Mutating a nanobody against a putative quinol monooxygenase

The target is a putative quinol monooxygenase from Alphaproteobacteria.

Target sequence: MFAVTVTFQVDPSQITPFKAAMRINAQSTLTQEEGCRQFDVCTTPERPSEVFLYEIYDNEAAFKSHMTTSHFEAFGQATKGMVISKDVKLFSEVQR

Starting nanobody, numbered sequentially along the chain: QVQLQESGGGLVQPGGSLRLSCAASGRISSVDAMGWFRQAPGKGREFVASINILLGKIDYTDSVKGRFTISRDNAKNTMYLQMNNLKPEDTATYYCARDLYSSAAAFRTGAEHWGQGTQVTVSS

Structure prediction before any mutation:
């Protein structure tokens, strides 16, 4: 298994449309990508402009495939200019 | 935080060559997209070339295909743009750019992080 974590800091004025675009991306990833095992979109009221992703793929190749999908591209286009910062970490070892 | 610094700009004659460098300070990850944009006086910033590090995918704007080559040296954390057969219309400020966790198409429309730019002037 291959895990990916993403933390977005989003422009507070654009958090609502950002979350809407992310919901579409998460749903498309889970329904269209056989190699995606889990795609969680995490938020908390205490940090309303922060969005955390926890993604699990079969392997690194499945994650590479995810980055080539039309829904990932559409997410990137739809959210252009909304993101203040991103933090991305890759994990090649996942134990459950 | 990644910082980007361009170098290698200058004045050249039509048909000449230049090699631009973009040195990155800080951590570059495999999910980065990096590339070059340019801005001529009085015009908007336009896409020139990109590399998606994870996918190894390279992209060029049509007007530079066959003349420009983007490359990367992982050991030096440096990206290059080899520009051959330069034309007056290539005159611009060239910017190194970086996005994290970004598709190729999203990168073409702009990036989150920019260098300060290096001037390329092509004239006789």
């Amino acid at each position: 298994m291959f895990a990916v974590t993403v933390t977005f800091q989003v422009d507070p004025s654009q958090i609502t449309p950002f979350k809407a675009a992310m919901r579409i991306n998460a749903q498309s990833t889970l329904t269209q990508e056989e190699g995606c095992r889990q795609f969680d979109v995490c938020t908390t009221p205490e940090r309303p402009s922060e969005v955390f992703l926890y993604e699990i793929y079969d392997n690194e190749a499945a994650f590479k495939s995810h980055m080539t999908t039309s829904h990932f591209e559409a997410f990137g286009q739809a959210t252009k200019g909304m993101v203040i910062s991103k933090d991305v970490k890759l994990f090649s070892e996942v134990q459950r | 935080q990644v910082q980007l610094q361009e170098s290698g700009g200058g004045l050249v004659q039509p048909g000449g060559s230049l090699r631009l460098s973009c040195a990155a300070s800080g951590r570059i990850s495999s999910v980065d997209a990096m590339g070059w944009f340019r801005q001529a006086p009085g015009k908007g910033r336009e896409f020139v070339a990109s590399i998606n590090i994870l996918l190894g995918k390279i992209d060029y704007t049509d007007s530079v295909k066959g003349r420009f080559t983007i490359s990367r040296d992982n050991a030096k954390n440096t990206m290059y743009l080899q520009m051959n057969n330069l034309k007056p219309e290539d005159t611009a400020t060239y910017y190194c750019a970086r996005d994290l966790y970004s598709s190729a198409a999203a990168f073409r429309t702009g990036a989150e992080h920019w260098g300060q730019g290096t001037q390329v002037t092509v004239s006789s």

Every structure and change in binding described here is computed, not measured.

The binder bearing L54Q/S102D is predicted to stick to the target less well than the starting design, our first baseline. Leu54 in CDR2 originally rests against target Phe63 and Lys64, while Ser102 in CDR3 grazes target Met67 and Phe72. The variant cannot be placed reliably, so its contacts are unknown, and neither mutation can be blamed alone.

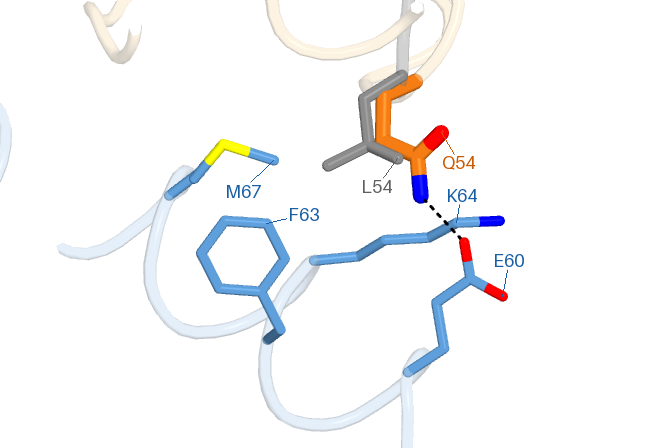
L54Q, with the old side chain gray, the new one orange, and target Glu60, Phe63, Lys64 and Met67 blue. In every panel, a dashed line is a polar contact in that particular model; only those that persist from model to model count as bonds in the text.

The L55D variant's predicted affinity sinks below the baseline. Leu55 lies against target Lys64 and Thr68, and with aspartate the binding geometry becomes uncertain. Despite the nearby lysine, this site seems to prefer a nonpolar side chain to a short, charged one.

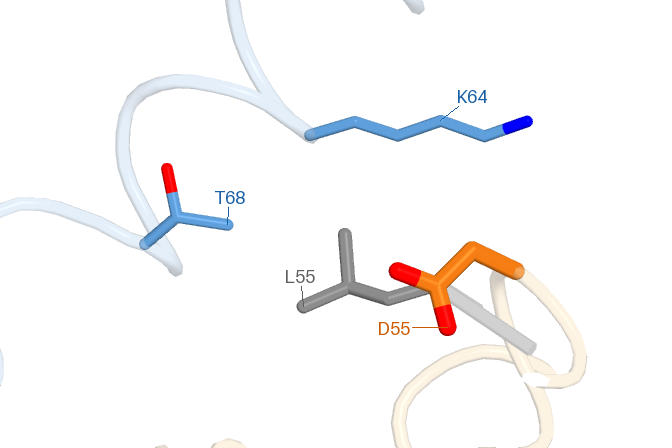
L55D beside target Lys64 and Thr68.

By the model's reckoning, the L54D variant is a weaker binder than the baseline. Aspartate forms a salt bridge with target Lys64 but gives up leucine's packing against target Phe63, and binder Val31 leaves target Val88 and Leu90. The charge pair apparently cannot repay the lost hydrophobic contact.

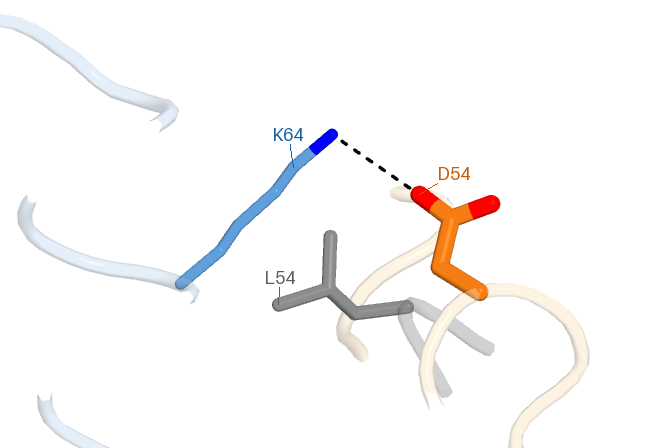
L54D and target Lys64, with the old binder laid onto the new pose.

Computed affinity following S102T turns out higher. Like serine, threonine only brushes target Met67 and Phe72, though it also reaches target Lys86. Nearby, binder Asp99 gains a salt bridge to that lysine, and binder Tyr101 gains contact with target Leu53. The branched side chain may act indirectly, by settling CDR3. This variant becomes the baseline.

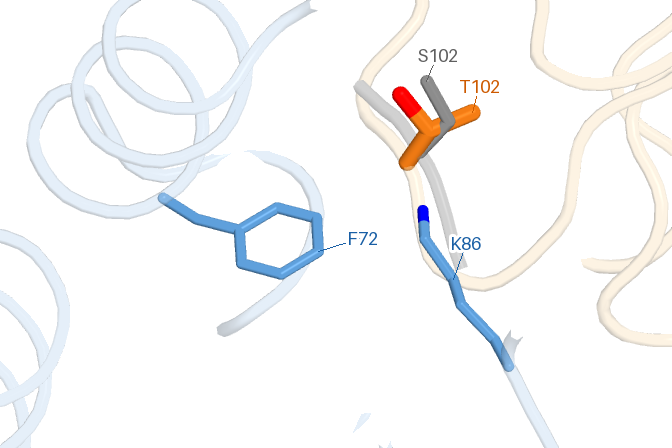
S102T near target Phe72 and Lys86.

Introduced into this binder, L100E is a neutral change for predicted binding. Glutamate keeps leucine's backbone hydrogen bond to target Lys86 and its packing against target Lys86 and Val88, suggesting that the backbone matters more here than side-chain charge. Leu100 stays.

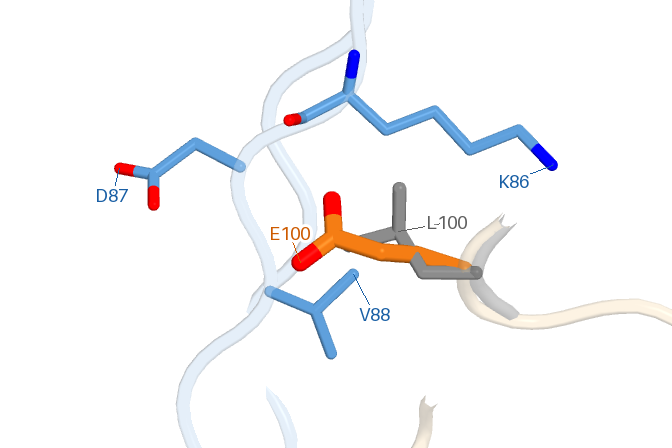
L100E alongside target Lys86, Asp87 and Val88.

The binder bearing S30D/Y101T/G110K is expected to hold the target far more weakly than the baseline. Tyr101 normally sits among target Val6, Phe8, Leu53, Phe63, Phe72 and Val88 and hydrogen-bonds to target Glu55. Threonine loses all of this, and the binder shifts. Asp30 drops serine's faint contact with target Leu90, while Lys110 keeps glycine's backbone bond to target Lys80. The emptied hydrophobic pocket is the likeliest cause, though it is not tested alone.

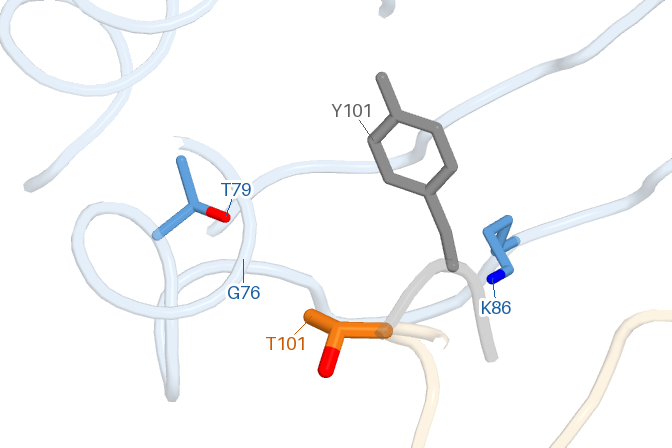
Y101T with target Gly76, Thr79 and Lys86, the old binder superimposed on the new pose.

Modelled affinity for L55F/T109S falls below the baseline. Phe55 still meets target Lys64 but trades target Thr68 for Met67. Ser109 keeps threonine's hydrogen bond to target Gln77 and adds another to target Lys80. The ring may fit less comfortably than leucine, but the contacts offer no clear explanation.

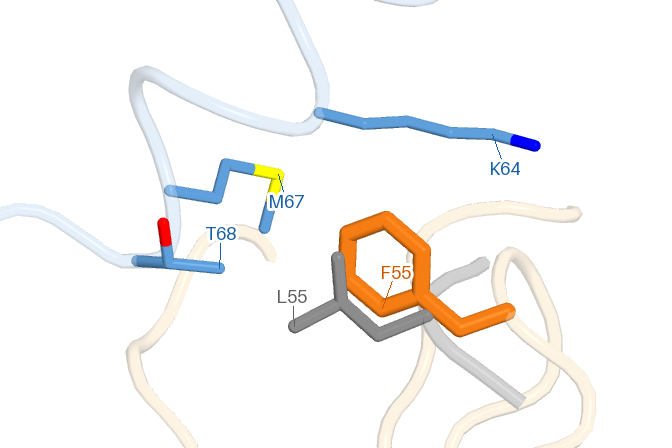
L55F among target Lys64, Met67 and Thr68.

The model makes S30R/Y101F/S103L a much weaker binder than the baseline. Arg30 gains a salt bridge to target Glu60, and position 103 exchanges target Glu73 for Met67. Phe101 retains target Phe63, Phe72 and Val88 but loses tyrosine's other packing and its hydrogen bonds, and binder Asp99 lets go of target Lys86. Tyrosine's hydroxyl may help seat the ring, although the other mutations could also contribute.

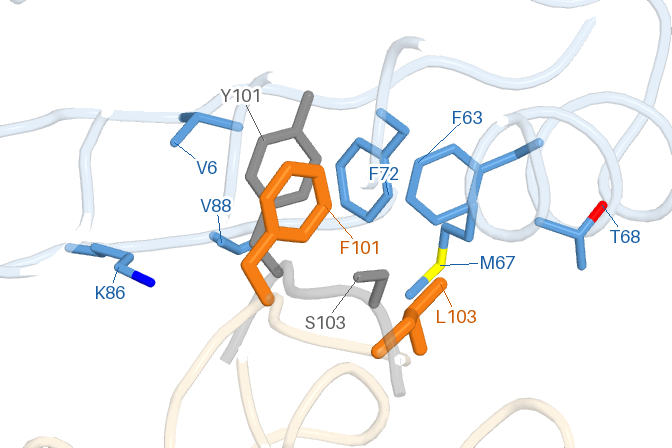
Y101F and S103L with target residues including Phe63, Met67, Phe72 and Val88.

Predicted affinity after Y101F/A105P/T109S comes out lower. Phe101 keeps much of the pocket but again lacks the bond to target Glu55. Proline, having no amide hydrogen, loses alanine's backbone bond to target Gln77, and Ser109 only skims that glutamine instead of bonding to it. The missing polar contacts plausibly share responsibility.

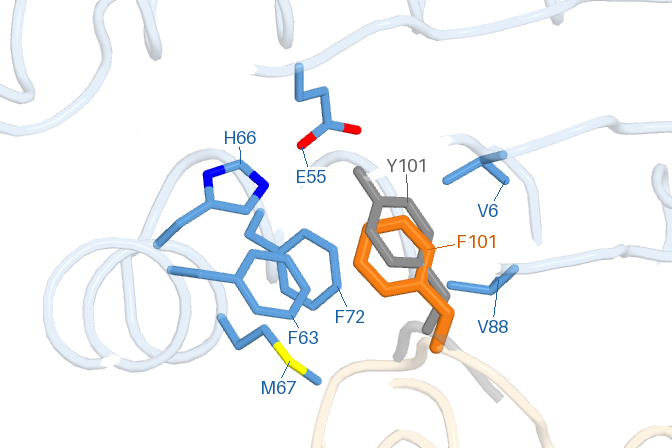
Y101F amid target residues including Val6, Glu55, Phe63 and Phe72.

In this binder, S30G is computed to be neutral for binding. Serine's glancing contact with target Leu90 disappears with the side chain, so it probably contributes little. The baseline keeps Ser30.

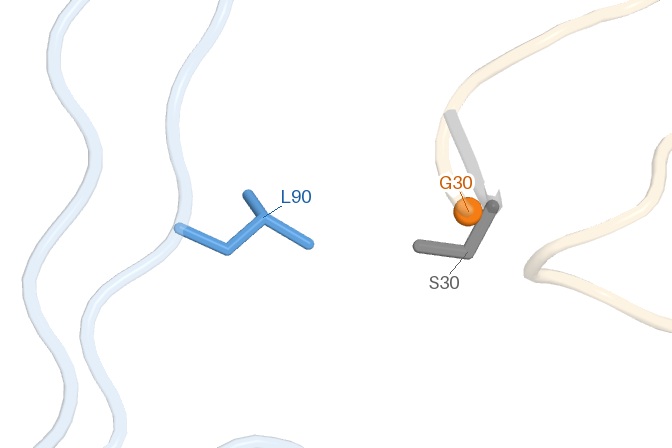
S30G near target Leu90.

The binder carrying S30A/D99G is predicted to stick less well than the baseline. Ala30 loses the same light contact that seemed dispensable with glycine. Gly99 removes the salt bridge to target Lys86, while binder Leu100 slips off target Val88 and binder Tyr101 off target Phe8 and Leu53. Suspicion therefore falls on D99G, through lost charge or a looser loop.

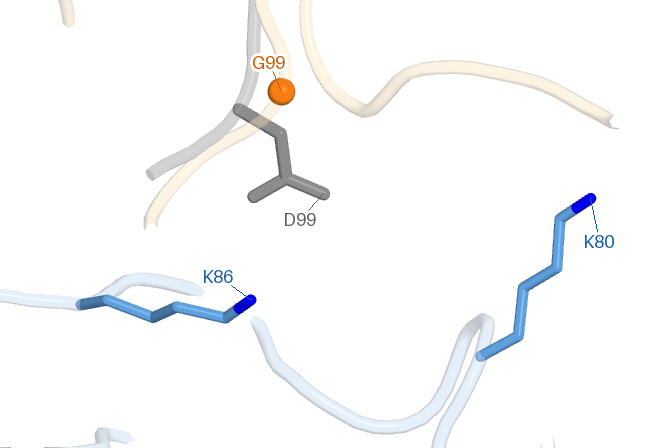
D99G with target Lys80 and Lys86.

The S30R/V31T variant's expected affinity rises above the baseline. Arginine reaches target Glu60 to form a salt bridge that serine cannot make, and threonine, shaped much like valine, preserves packing against target Val88 and Leu90. The bridge is a plausible source of the gain, but the mutations are not separated. Both are carried forward.

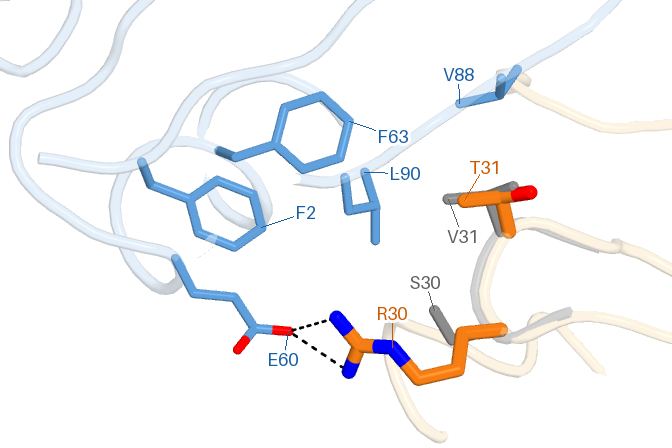
V31T and S30R with target Phe2, Glu60, Phe63, Val88 and Leu90.

By the model's estimate, A33I/I53V/A106V is a stronger binder than the new baseline. Ala106 lies against target Gly76; valine extends that contact along the target helix to Glu73 and Gln77 and keeps the backbone bond to target Lys80. Binder positions 33 and 53 make no lasting target contact before or after, but might adjust the loops, since binder Arg30 now meets target Leu90 and binder Thr31 target Phe63. All three mutations join the baseline.

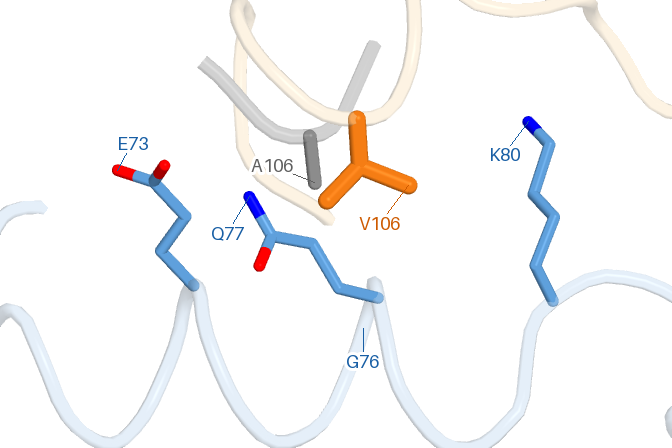
A106V beside target Glu73, Gly76, Gln77 and Lys80.

Modelled affinity following I58T is essentially unchanged. Neither isoleucine nor threonine engages the target from this CDR2 position, which presumably explains the indifference. Ile58 is retained.

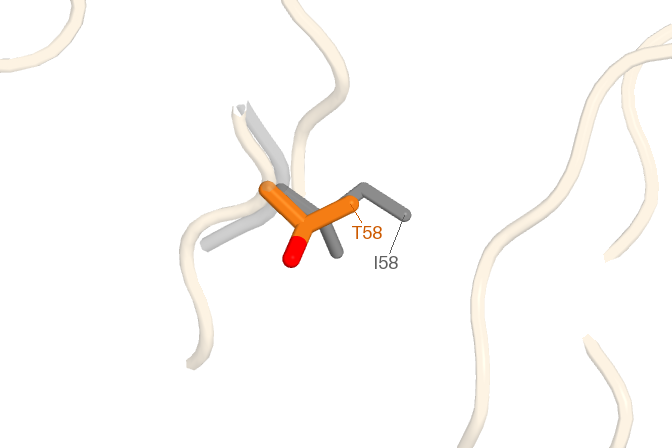
I58T, with no target residue close enough to draw.

Introducing L100F/T102G/G110R is a large setback for predicted binding. Phe100 keeps its backbone bond but leaves target Val88 for Ser85. Of threonine's light contacts, Gly102 retains only target Phe72. Arg110 lies against target Lys80 without glycine's backbone bond, and binder Asp99 loses its salt bridge. A bulky ring, a more flexible loop and neighbouring positive charges could each contribute.

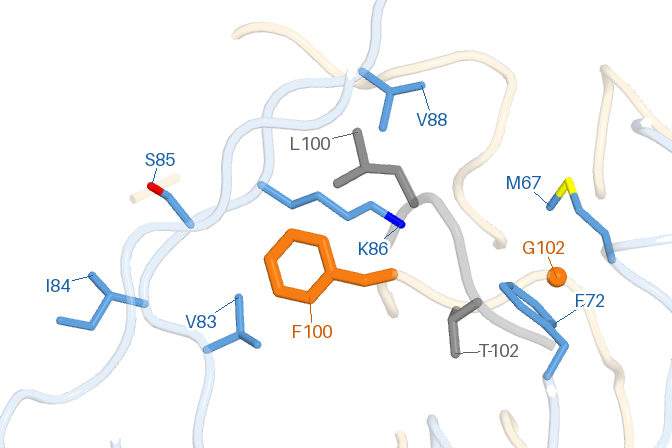
L100F and T102G with target residues including Phe72, Ser85, Lys86 and Val88.

With T102L/G110Q, the binder is modelled to grip less well than the baseline. Leu102, like threonine, makes only light contacts. Gln110 hydrogen-bonds to target Gln77, but the backbone bonds from binder positions 106 and 110 to target Lys80 both vanish, which may outweigh that gain.

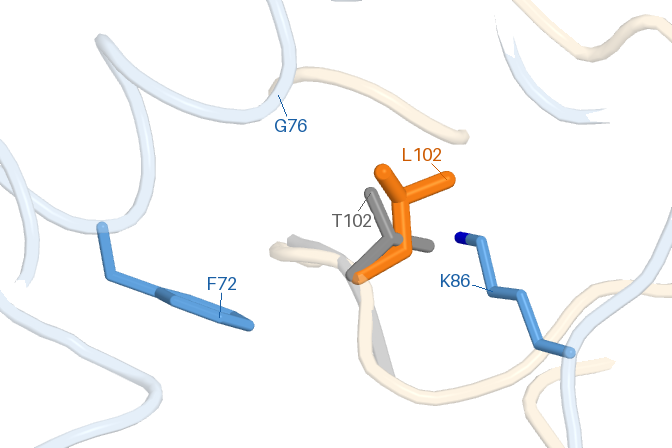
T102L near target Phe72, Gly76 and Lys86.

The I58T/A104G variant's computed affinity stays about level with the baseline. Neither position holds the target before or after, so trimming these side chains seems to cost little. Neither mutation is kept.

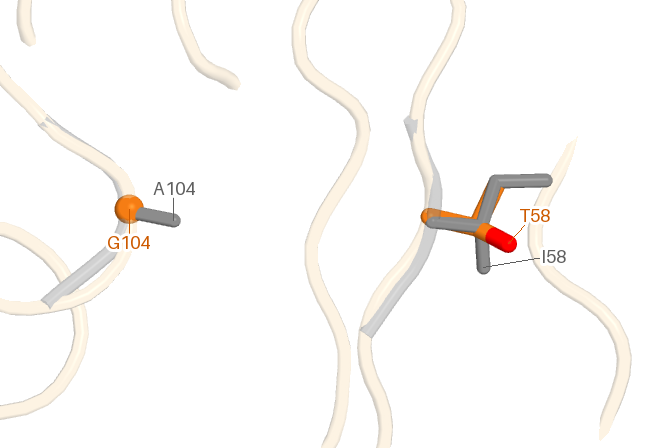
I58T and A104G, with no target residue near enough to show.

According to the model, S29A/L54T/D99N binds far more weakly than the baseline. Ala29 loses a marginal contact with target Val88, Thr54 keeps target Lys64 but not Phe63, and uncharged Asn99 cannot form the salt bridge to target Lys86. The latter two losses echo earlier variants and probably compound each other.

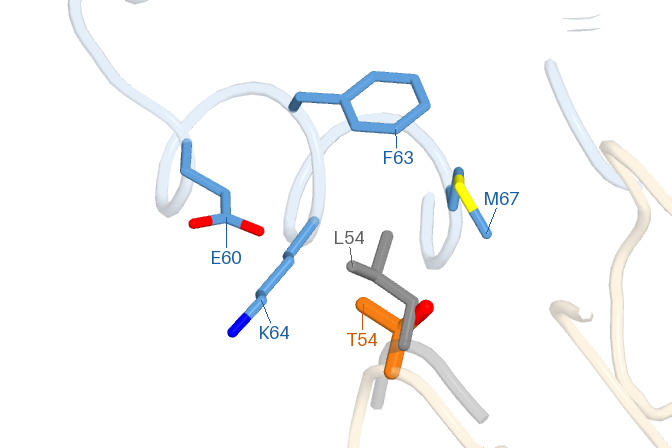
L54T with target Glu60, Phe63, Lys64 and Met67.

Predicted affinity following R30H/L100D/T102L turns out about the same. His30 loses the bridge to target Glu60, Asp100 keeps the backbone bond to target Lys86 and packing against target Val88, and Leu102 remains in light contact. Binder Tyr101 and Val106 lose backbone bonds, while binder Leu54 gains one to target Lys64 and binder Leu55 and Ser103 gain packing. These changes may cancel, and the baseline stands.

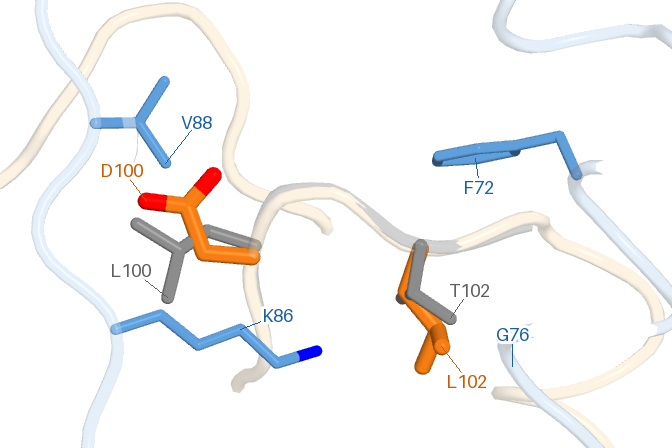
L100D and T102L with target Phe72, Gly76, Lys86 and Val88.

The best design overall carries S30R/V31T/A33I/I53V/S102T/A106V. It is predicted to bind far better than the starting nanobody, with a confidently modelled interface.

Final sequence: QVQLQESGGGLVQPGGSLRLSCAASGRISRTDIMGWFRQAPGKGREFVASINVLLGKIDYTDSVKGRFTISRDNAKNTMYLQMNNLKPEDTATYYCARDLYTSAAVFRTGAEHWGQGTQVTVSS

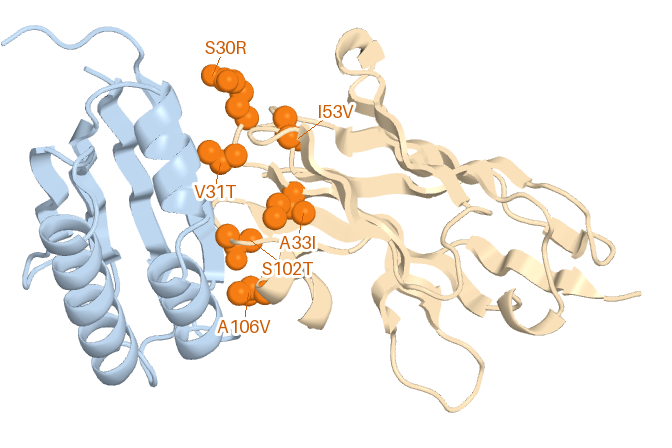
The final complex, with the target pale blue, the binder pale orange and the side chains that differ from the start as orange spheres.

Against this target, the predictions favor an interface centred on CDR3. Binder position 101 wants tyrosine, whose ring fills the hydrophobic pocket while its hydroxyl reaches target Glu55. Around it, they favor aspartate at 99 to pair with target Lys86, threonine over serine at 102, and valine at 106 and glycine at 110 with their backbone bonds to target Lys80. Binder position 100 accepts leucine or an acidic residue, both of which keep contact with target Val88.

In the other loops, the predictions favor leucines at 54 and 55 against the target helix bearing Phe63 and Lys64, and a small branched residue at 31 against target Val88 and Leu90. Arginine at 30 suits target Glu60 but appears replaceable, and like binder Val106 it is supported only in combination with other mutations.

The changes to avoid are polar replacements for the CDR2 leucines and, on evidence from combined mutations, replacing binder Tyr101, removing the charge at 99 or putting a long side chain at 110. A new salt bridge is not enough to raise predicted affinity when it comes at the expense of established hydrophobic packing.